# Tuning a minibinder against ribosome-binding factor A

The starting design is a 74-residue minibinder with two helices, and modelling finds no reliable way for it to sit on its target, ribosome-binding factor A from Hyphomicrobiales.

Target sequence: MSRQHHNGGEPSQRMLRVAELVRQVMSELLARGDINDPILTSHVISVPQVRMSPDLKLATIYVMPLGGKDVKEVVQALESHKKYLRGEISQKINMKFAPEIRFRADEAFQQGARIDEILNSDKVKRDTAQPDDEADPSA

Starting design: QEEEEEEEEEEEEERRARLFEYEMIFAQLPRKYRNAERELAAGEGGAEEIRREMEELARLMAEMMELMKRLLAQ

This is the structural model for those sequences.
């Protein structure tokens, strides 16, 4: 019997804590880069958000490759390695009831888009405006 | 006094969150750089494109270091 007391309202405090732990561990796993998959190694991948199901049995891990390129391929590559990733997450968060995981693209997450904008836009601007920037701060 | 301490704690949390994000992204850049080095050394086609990608990655690493330095200086 499913429990449907919630109208899709606010997540519980426990859901939020577990979601943040999964997000941090997943971000660290991507930073470590232990998976020798050409798609995963050729992209810089952020993890803007994780959402837990109310029963804590499913973690939806939202990802966005920097630049927004090959989003579908990155999600598929992560899904192809989800048994390994789930094991690593479970081991690092030290929970007896490790959640199942799934990956989705977070194309609307502004934090990931902002990082991409900074890296791409600021780099181009710096390449083209180098010497005069040091004179810009008025003394 | 309590309001000033709360605002300072929130600013520190935001700074730490930005640093965490930049650190996790920065950690992935050397791996992409090394992969490009291997492709170039293997003599596969597209050497000029590979060198361009390596230059792009080096610039991104430098910009991420500058951003993290600015956040630490705050």
């Amino acid at each position: 019997m499913s429990r449907q007391h919630h109208n899709g309202g606010e997540p519980s405090q426990r859901m939020l804590r577990v979601a943040e732990l999964v997000r941090q561990v997943m971000s660290e796993l991507l930073a470590r880069g232990d998976i020798n998959d050409p798609i995963l190694t050729s992209h810089v991948i952020s993890v803007p958000q994780v959402r837990m199901s109310p029963d804590l049995k499913l973690a939806t891990i939202y990802v966005m490759p920097l630049g927004g390129k090959d989003v579908k391929e990155v999600v598929q590559a992560l899904e192809s390695h989800k048994k390994y990733l789930r094991g690593e997450i479970s081991q690092k968060i030290n929970m007896k009831f490790a959640p199942e995981i799934r990956f989705r693209a977070d194309e609307a997450f502004q934090q990931g888009a902002r990082i991409d904008e900074i890296l791409n836009s600021d780099k181009v601007k710096r390449d083209t405006a180098q010497p005069d920037d040091e004179a810009d701060p008025s003394a | 006094q309590e309001e000033e301490e709360e605002e300072e704690e929130e600013e520190e949390e935001e700074r730490r969150a930005r640093l965490f994000e930049y650190e996790m992204i920065f950690a992935q850049l050397p791996r992409k750089y090394r992969n490009a080095e291997r492709e170039l050394a293997a003599g596969e086609g597209g050497a000029e494109e590979i060198r361009r990608e390596m230059e792009e990655l080096a610039r991104l690493m430098a910009e991420m270091m500058e951003l993290m330095k600015r956040l630490l200086a705050q």

The structures and binding effects here, however plausible, are computed rather than measured. Each mutant is made from the best design so far, called the template, and compared with it.

## N35Q

Imagine a mutant differing only by N35Q, in the binder's first helix, where no contacts can be assigned. How would its affinity compare?

Predicted affinity is roughly unchanged. The longer amide leaves the binder's placement uncertain, and the template stays.

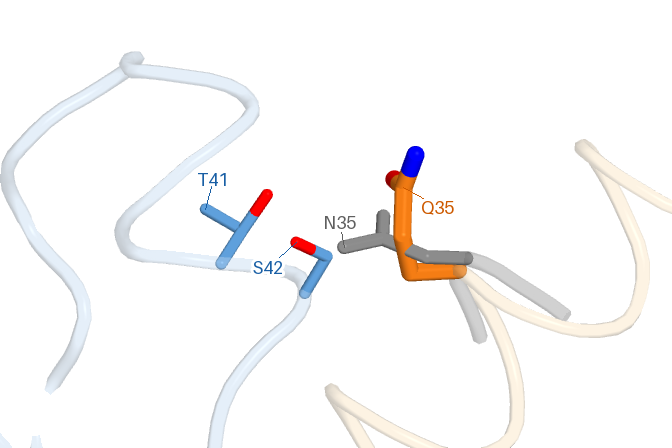
N35Q near target T41 and S42, with the old binder overlaid on the new pose, the old side chain gray, the new one orange and target residues blue. In every panel, a dashed line is a polar contact in that particular model; some don't hold up in repeat predictions, and the text doesn't count them.

## E21A, M24K and R31K

If these first-helix substitutions, at positions without known partners, were the only differences, would binding remain the same?

No, it is predicted to decrease. The mutant loses an acid and trades a hydrophobic side chain for a charged one, but without a dependable pose the cause is unclear.

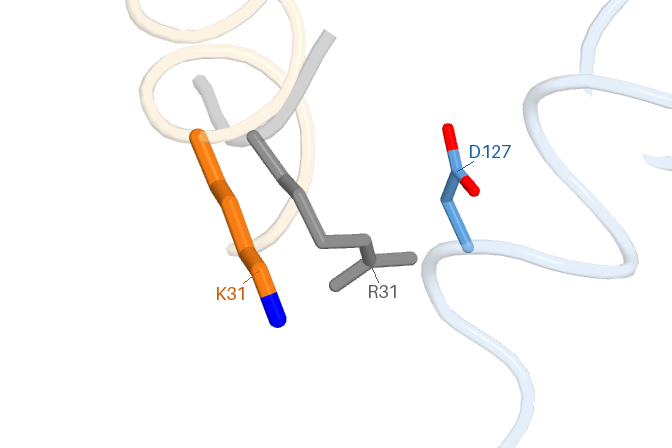
R31K and target D127, with the old binder overlaid on the new pose.

## F20L

What is the binding outcome of F20L, which replaces a first-helix aromatic ring whose contacts are undefined?

A predicted reduction. Leucine offers less surface than phenylalanine, which might matter, though neither design docks convincingly.

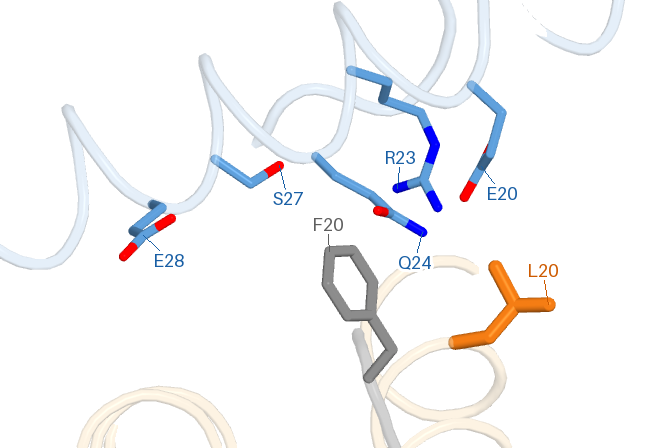
F20L with target E20, R23, Q24, S27 and E28.

## R31Y and K32R

These neighboring basic residues in the first helix have no established partners. After R31Y and K32R, does the binder hold the target more or less avidly?

Less avidly, the prediction suggests. The pose remains unresolved, so no contact explains the loss, and the starting design is still the template.

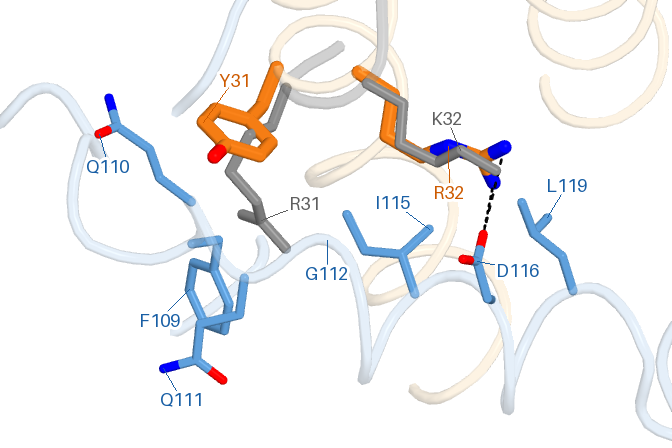
R31Y and K32R with target F109, Q110, Q111, G112, I115, D116 and L119, the old binder overlaid on the new pose.

## R18Q, E21Q and L29F

A colleague expects weaker binding when these three first-helix residues, none with defined contacts, are replaced together. Is that so?

No, predicted binding is far stronger, and this mutant becomes the template. A definite pose appears. Binder Q18 hydrogen-bonds to target N120, while binder Q21 rests against target R23 and hydrogen-bonds to S27. Binder F29 meets the target's V44 and L66.

The neutral amides plausibly suit their polar partners, and the ring suits two hydrophobic loop residues. No single substitution can be given the credit.

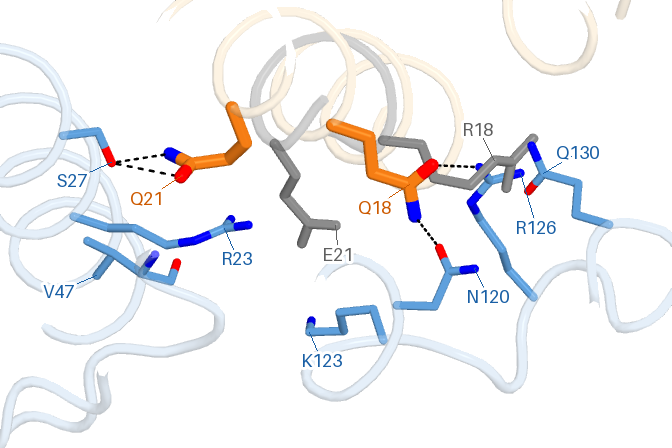
E21Q and R18Q with target R23, S27, V47, N120, K123, R126 and Q130.

## F20H

Binder F20 lies against Q24 and E28 on a target helix. With F20H alone, how would affinity compare?

Predicted affinity is lower. H20 keeps the contact with target Q24 and hydrogen-bonds to E28, but the binder moves, and its Q21 loses target R23 and S27. The new bond apparently fails to make up for that disruption.

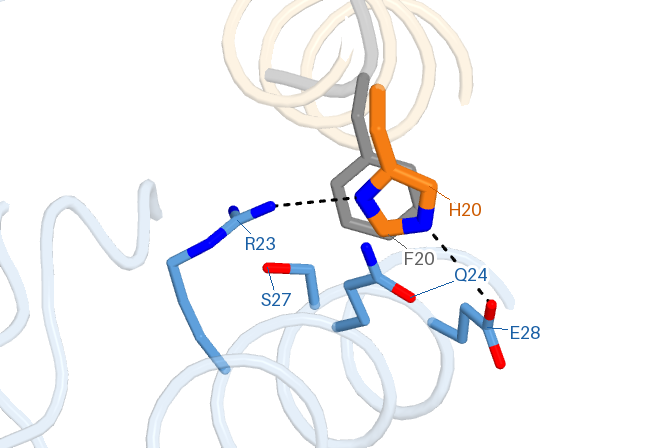
F20H with target R23, Q24, S27 and E28, the old binder overlaid on the new pose.

## Y22M, Q28W and K32F

Binder Y22 touches target L119. Binder Q28 contacts target L30 and V44 and hydrogen-bonds to the I45 backbone, while binder K32 lines target S42, H43 and V44 and bonds to the S42 backbone. Would binding remain the same after Y22M, Q28W and K32F?

No, it is predicted to fall sharply, and the pose dissolves. Two bulky rings replace side chains that bonded to the target's loop backbone, so crowding and lost bonds are plausible causes, though Y22M may contribute too.

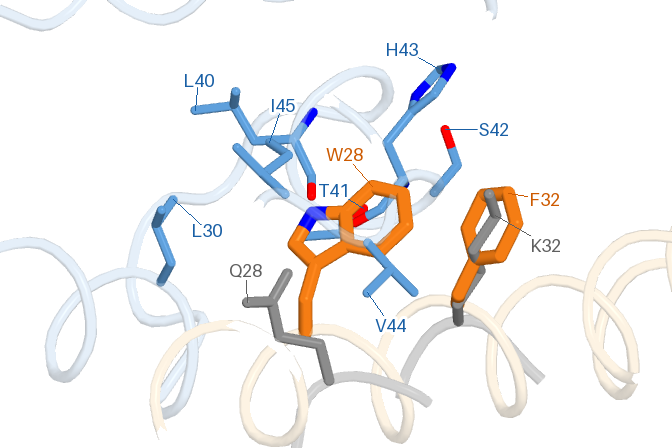
Q28W and K32F with target L30 and L40 through I45, the mutant overlaid on the earlier design's pose.

## E63V

E63, in the binder's second helix, only grazes target I115. What is the binding outcome of E63V?

A predicted improvement, making this the template. V63 has no consistent partner in this model, but the binder repositions and its M64 reaches target L66. Removing a charge beside a hydrophobic target residue may allow a better fit.

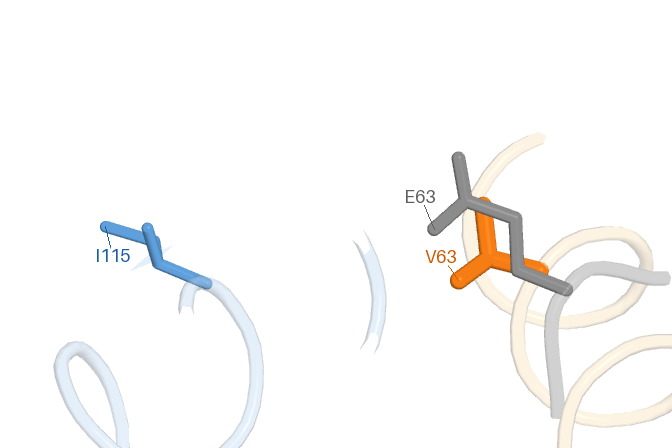
E63V and target I115.

## F20H and N35E

Binder F20 touches target Q24 and E28, and binder N35 hydrogen-bonds to the backbone of target T41. After F20H and N35E, is binding more or less avid?

Less avid, by prediction. H20 touches target Q24 and bonds to R23, while E35 touches T41 without the backbone bond. Binder Q21 again loses target R23 and S27, and binder M24 loses A31. The earlier F20H result suggests histidine bears some of the blame, leaving the effect of N35E uncertain.

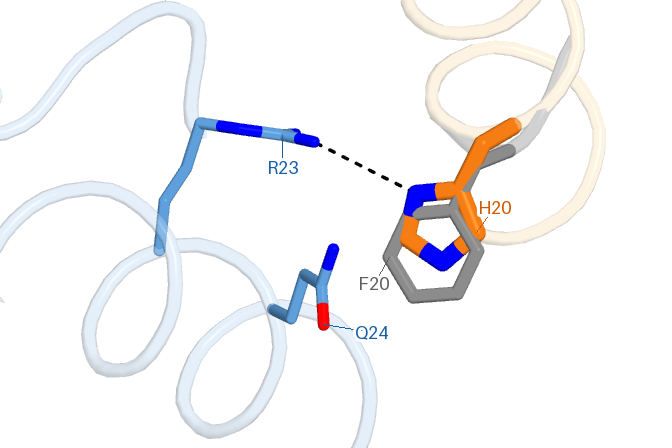
F20H with target R23 and Q24, the old binder overlaid on the new pose.

## A17S, A27L and K32L

Binder A17 skims target E20, and binder A27 touches target A31. Binder K32 runs along target T41 through V44, bonding to the L40 and H43 backbones. Is a colleague right to expect weaker binding from A17S, A27L and K32L?

Yes, the prediction agrees. S17 hydrogen-bonds to target E20 and R23, L27 keeps A31, and L32 follows T41 through H43 without lysine's bonds. Binder Q21 trades its bond to target S27 for one to R23. That rearrangement may be costly, but the three substitutions cannot be separated here.

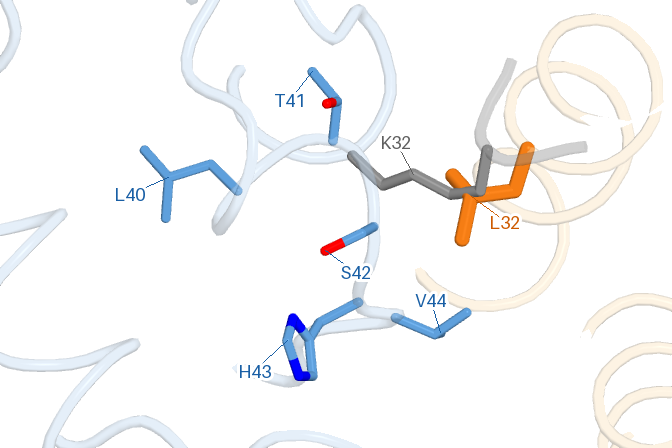
K32L with target L40 through V44.

## M24I

Binder M24 nestles against S27, E28 and A31 on the target's helix. Imagine M24I as the only difference: how would affinity compare?

Predicted affinity is far lower, and no trustworthy pose remains. Both residues are hydrophobic, so shape is the likely issue. Methionine is long and flexible, whereas isoleucine branches next to the backbone and may not fit the same space.

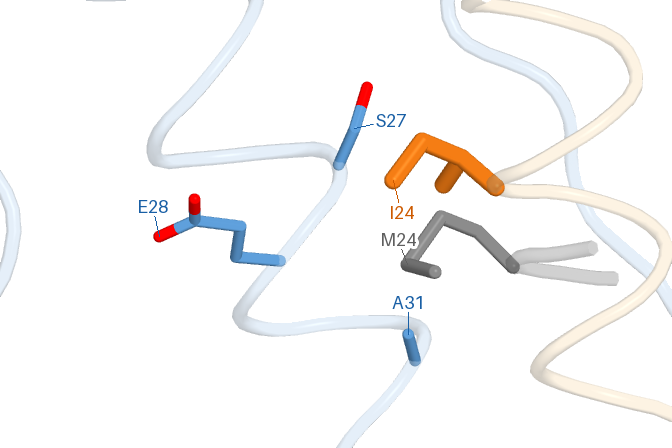
M24I with target S27, E28 and A31.

## K32L and E39R

Binder K32 still lines the target's T41–V44 stretch and bonds to the L40 and H43 backbones, while binder E39 has no regular partner. Would binding remain the same after K32L and E39R?

No, it is predicted to increase, and this mutant becomes the template. L32 lies against target S42, H43 and V44, and R39 makes no lasting contact. Binder R31 moves its hydrogen bond from the target's R32 backbone to that of L30.

Lysine's bonds are evidently dispensable in this setting. Leucine may suit the loop, or R39 may help through its charge. Since K32L also appeared in a weaker mutant, its companions seem to matter.

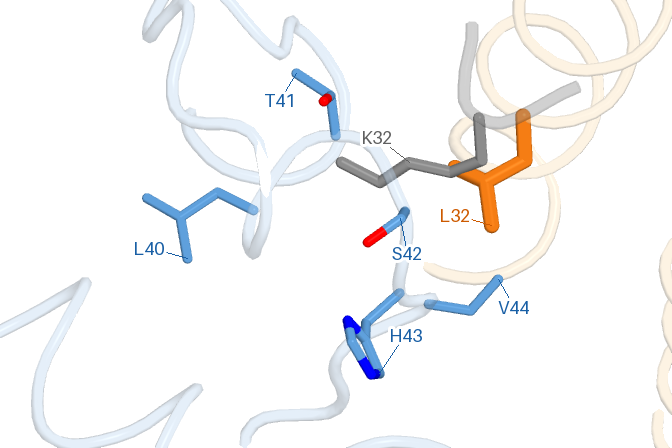
K32L with target L40 through V44.

## A17H

Binder A17 lightly brushes target E20 and R23. What is the binding outcome of A17H?

A predicted reduction. H17 touches and hydrogen-bonds to target R23, and binder F20 gains S27. However, binder Q21 loses both of those partners, and binder M24 loses target A31. As with serine, a polar residue here engages R23, apparently at the expense of Q21's bond to S27.

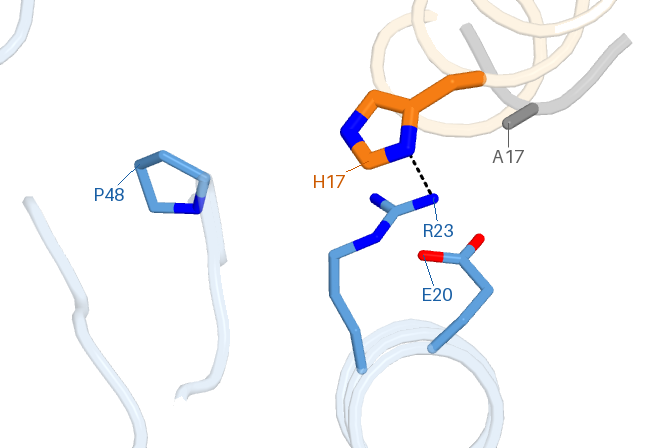
A17H with target E20, R23 and P48.

## L60G

L60, in the binder's second helix, rests on target L66. After L60G, does the binder bind more or less avidly?

Apparently neither: predicted binding is about the same, and the template stays. G60 has only a faint contact with target L119. Binder M64 loses target L66 and binder A27 loses A31, but binder F29 picks up L66, which may compensate.

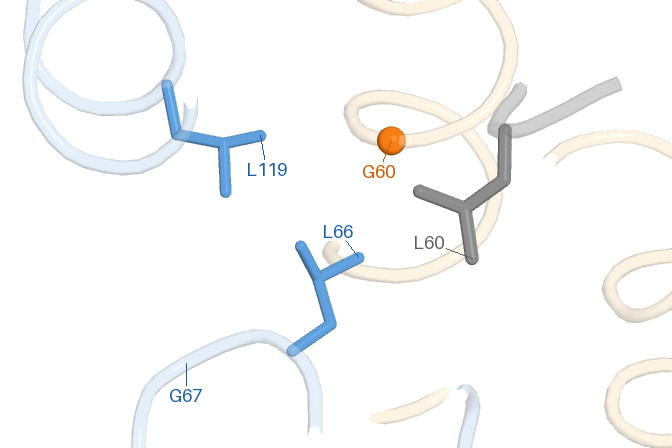
L60G with target L66, G67 and L119.

## L32I

Binder L32 contacts target S42, H43 and V44. A colleague thinks L32I would weaken binding. Is that true?

No, predicted binding is stronger, and the mutant becomes the template. I32 keeps those contacts and adds target T41. Binder N35 also meets T41, and binder F29 gains target L66. Leucine and isoleucine are isomers, so the gain probably comes from a shape that better follows the loop.

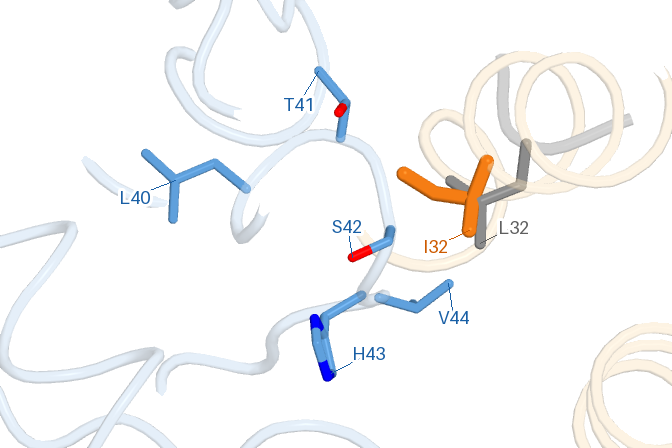
L32I with target L40 through V44.

## E6P, F20H and K69A

Binder E6 and K69 have no persistent target contacts, while binder F20 touches target Q24 and E28. With E6P, F20H and K69A, how would affinity compare?

Predicted affinity is comparable, so the template stays. P6 and A69 remain uninvolved, and H20 keeps both contacts while bonding to target E28. Binder Q21 once more loses target R23 and S27, and binder A27 loses A31. The contacts do not explain why F20H is tolerated this time.

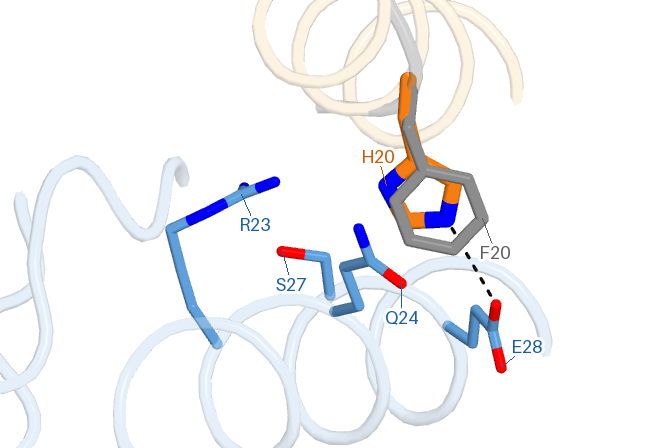
F20H with target R23, Q24, S27 and E28.

## The resulting design

The best design is the L32I mutant. Relative to the start, it carries R18Q, E21Q, L29F, K32I, E39R and E63V, with far stronger predicted binding and a confidently modelled interface.

Its sequence: QEEEEEEEEEEEEERRAQLFQYEMIFAQFPRIYRNAERRLAAGEGGAEEIRREMEELARLMAVMMELMKRLLAQ

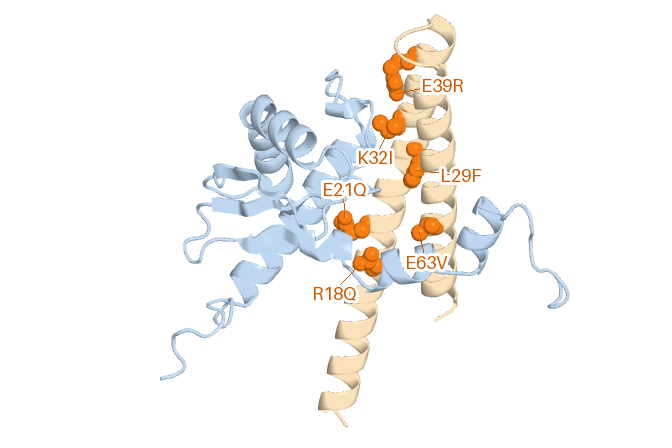
The whole final complex, with the target pale blue, the binder pale orange and side chains that differ from the start as orange spheres.

## What this target wants

Along the target helix bearing R23, Q24, S27, E28 and A31, the predictions favor a binder with phenylalanine at 20, glutamine at 21 and flexible methionine at 24, beside a small alanine at 17. Mutants that lose the bond from binder Q21 to target S27 usually fare worse, even when they gain other hydrogen bonds.

At the target's T41–I45 loop, they favor isoleucine at binder position 32. The binder's Q28 bonds to this loop's backbone, its F29 bridges target V44 and L66, and its R31 bonds to the nearby L30 and A31 backbones.

The second helix supplies mostly hydrophobic contacts. In the final model, binder V63, favored over glutamate, meets target I118 and L119, and binder E66 and L67 also touch I118. Binder M64 and the more dispensable L60 cover target L66, while binder E56 forms a salt bridge with target K69.

The predictions argue against isoleucine at binder position 24, polar replacements at 17, and leucine or, in most settings, histidine at 20. Bulky aromatics at 28 and 32 are also suspect, although they are seen only in combination.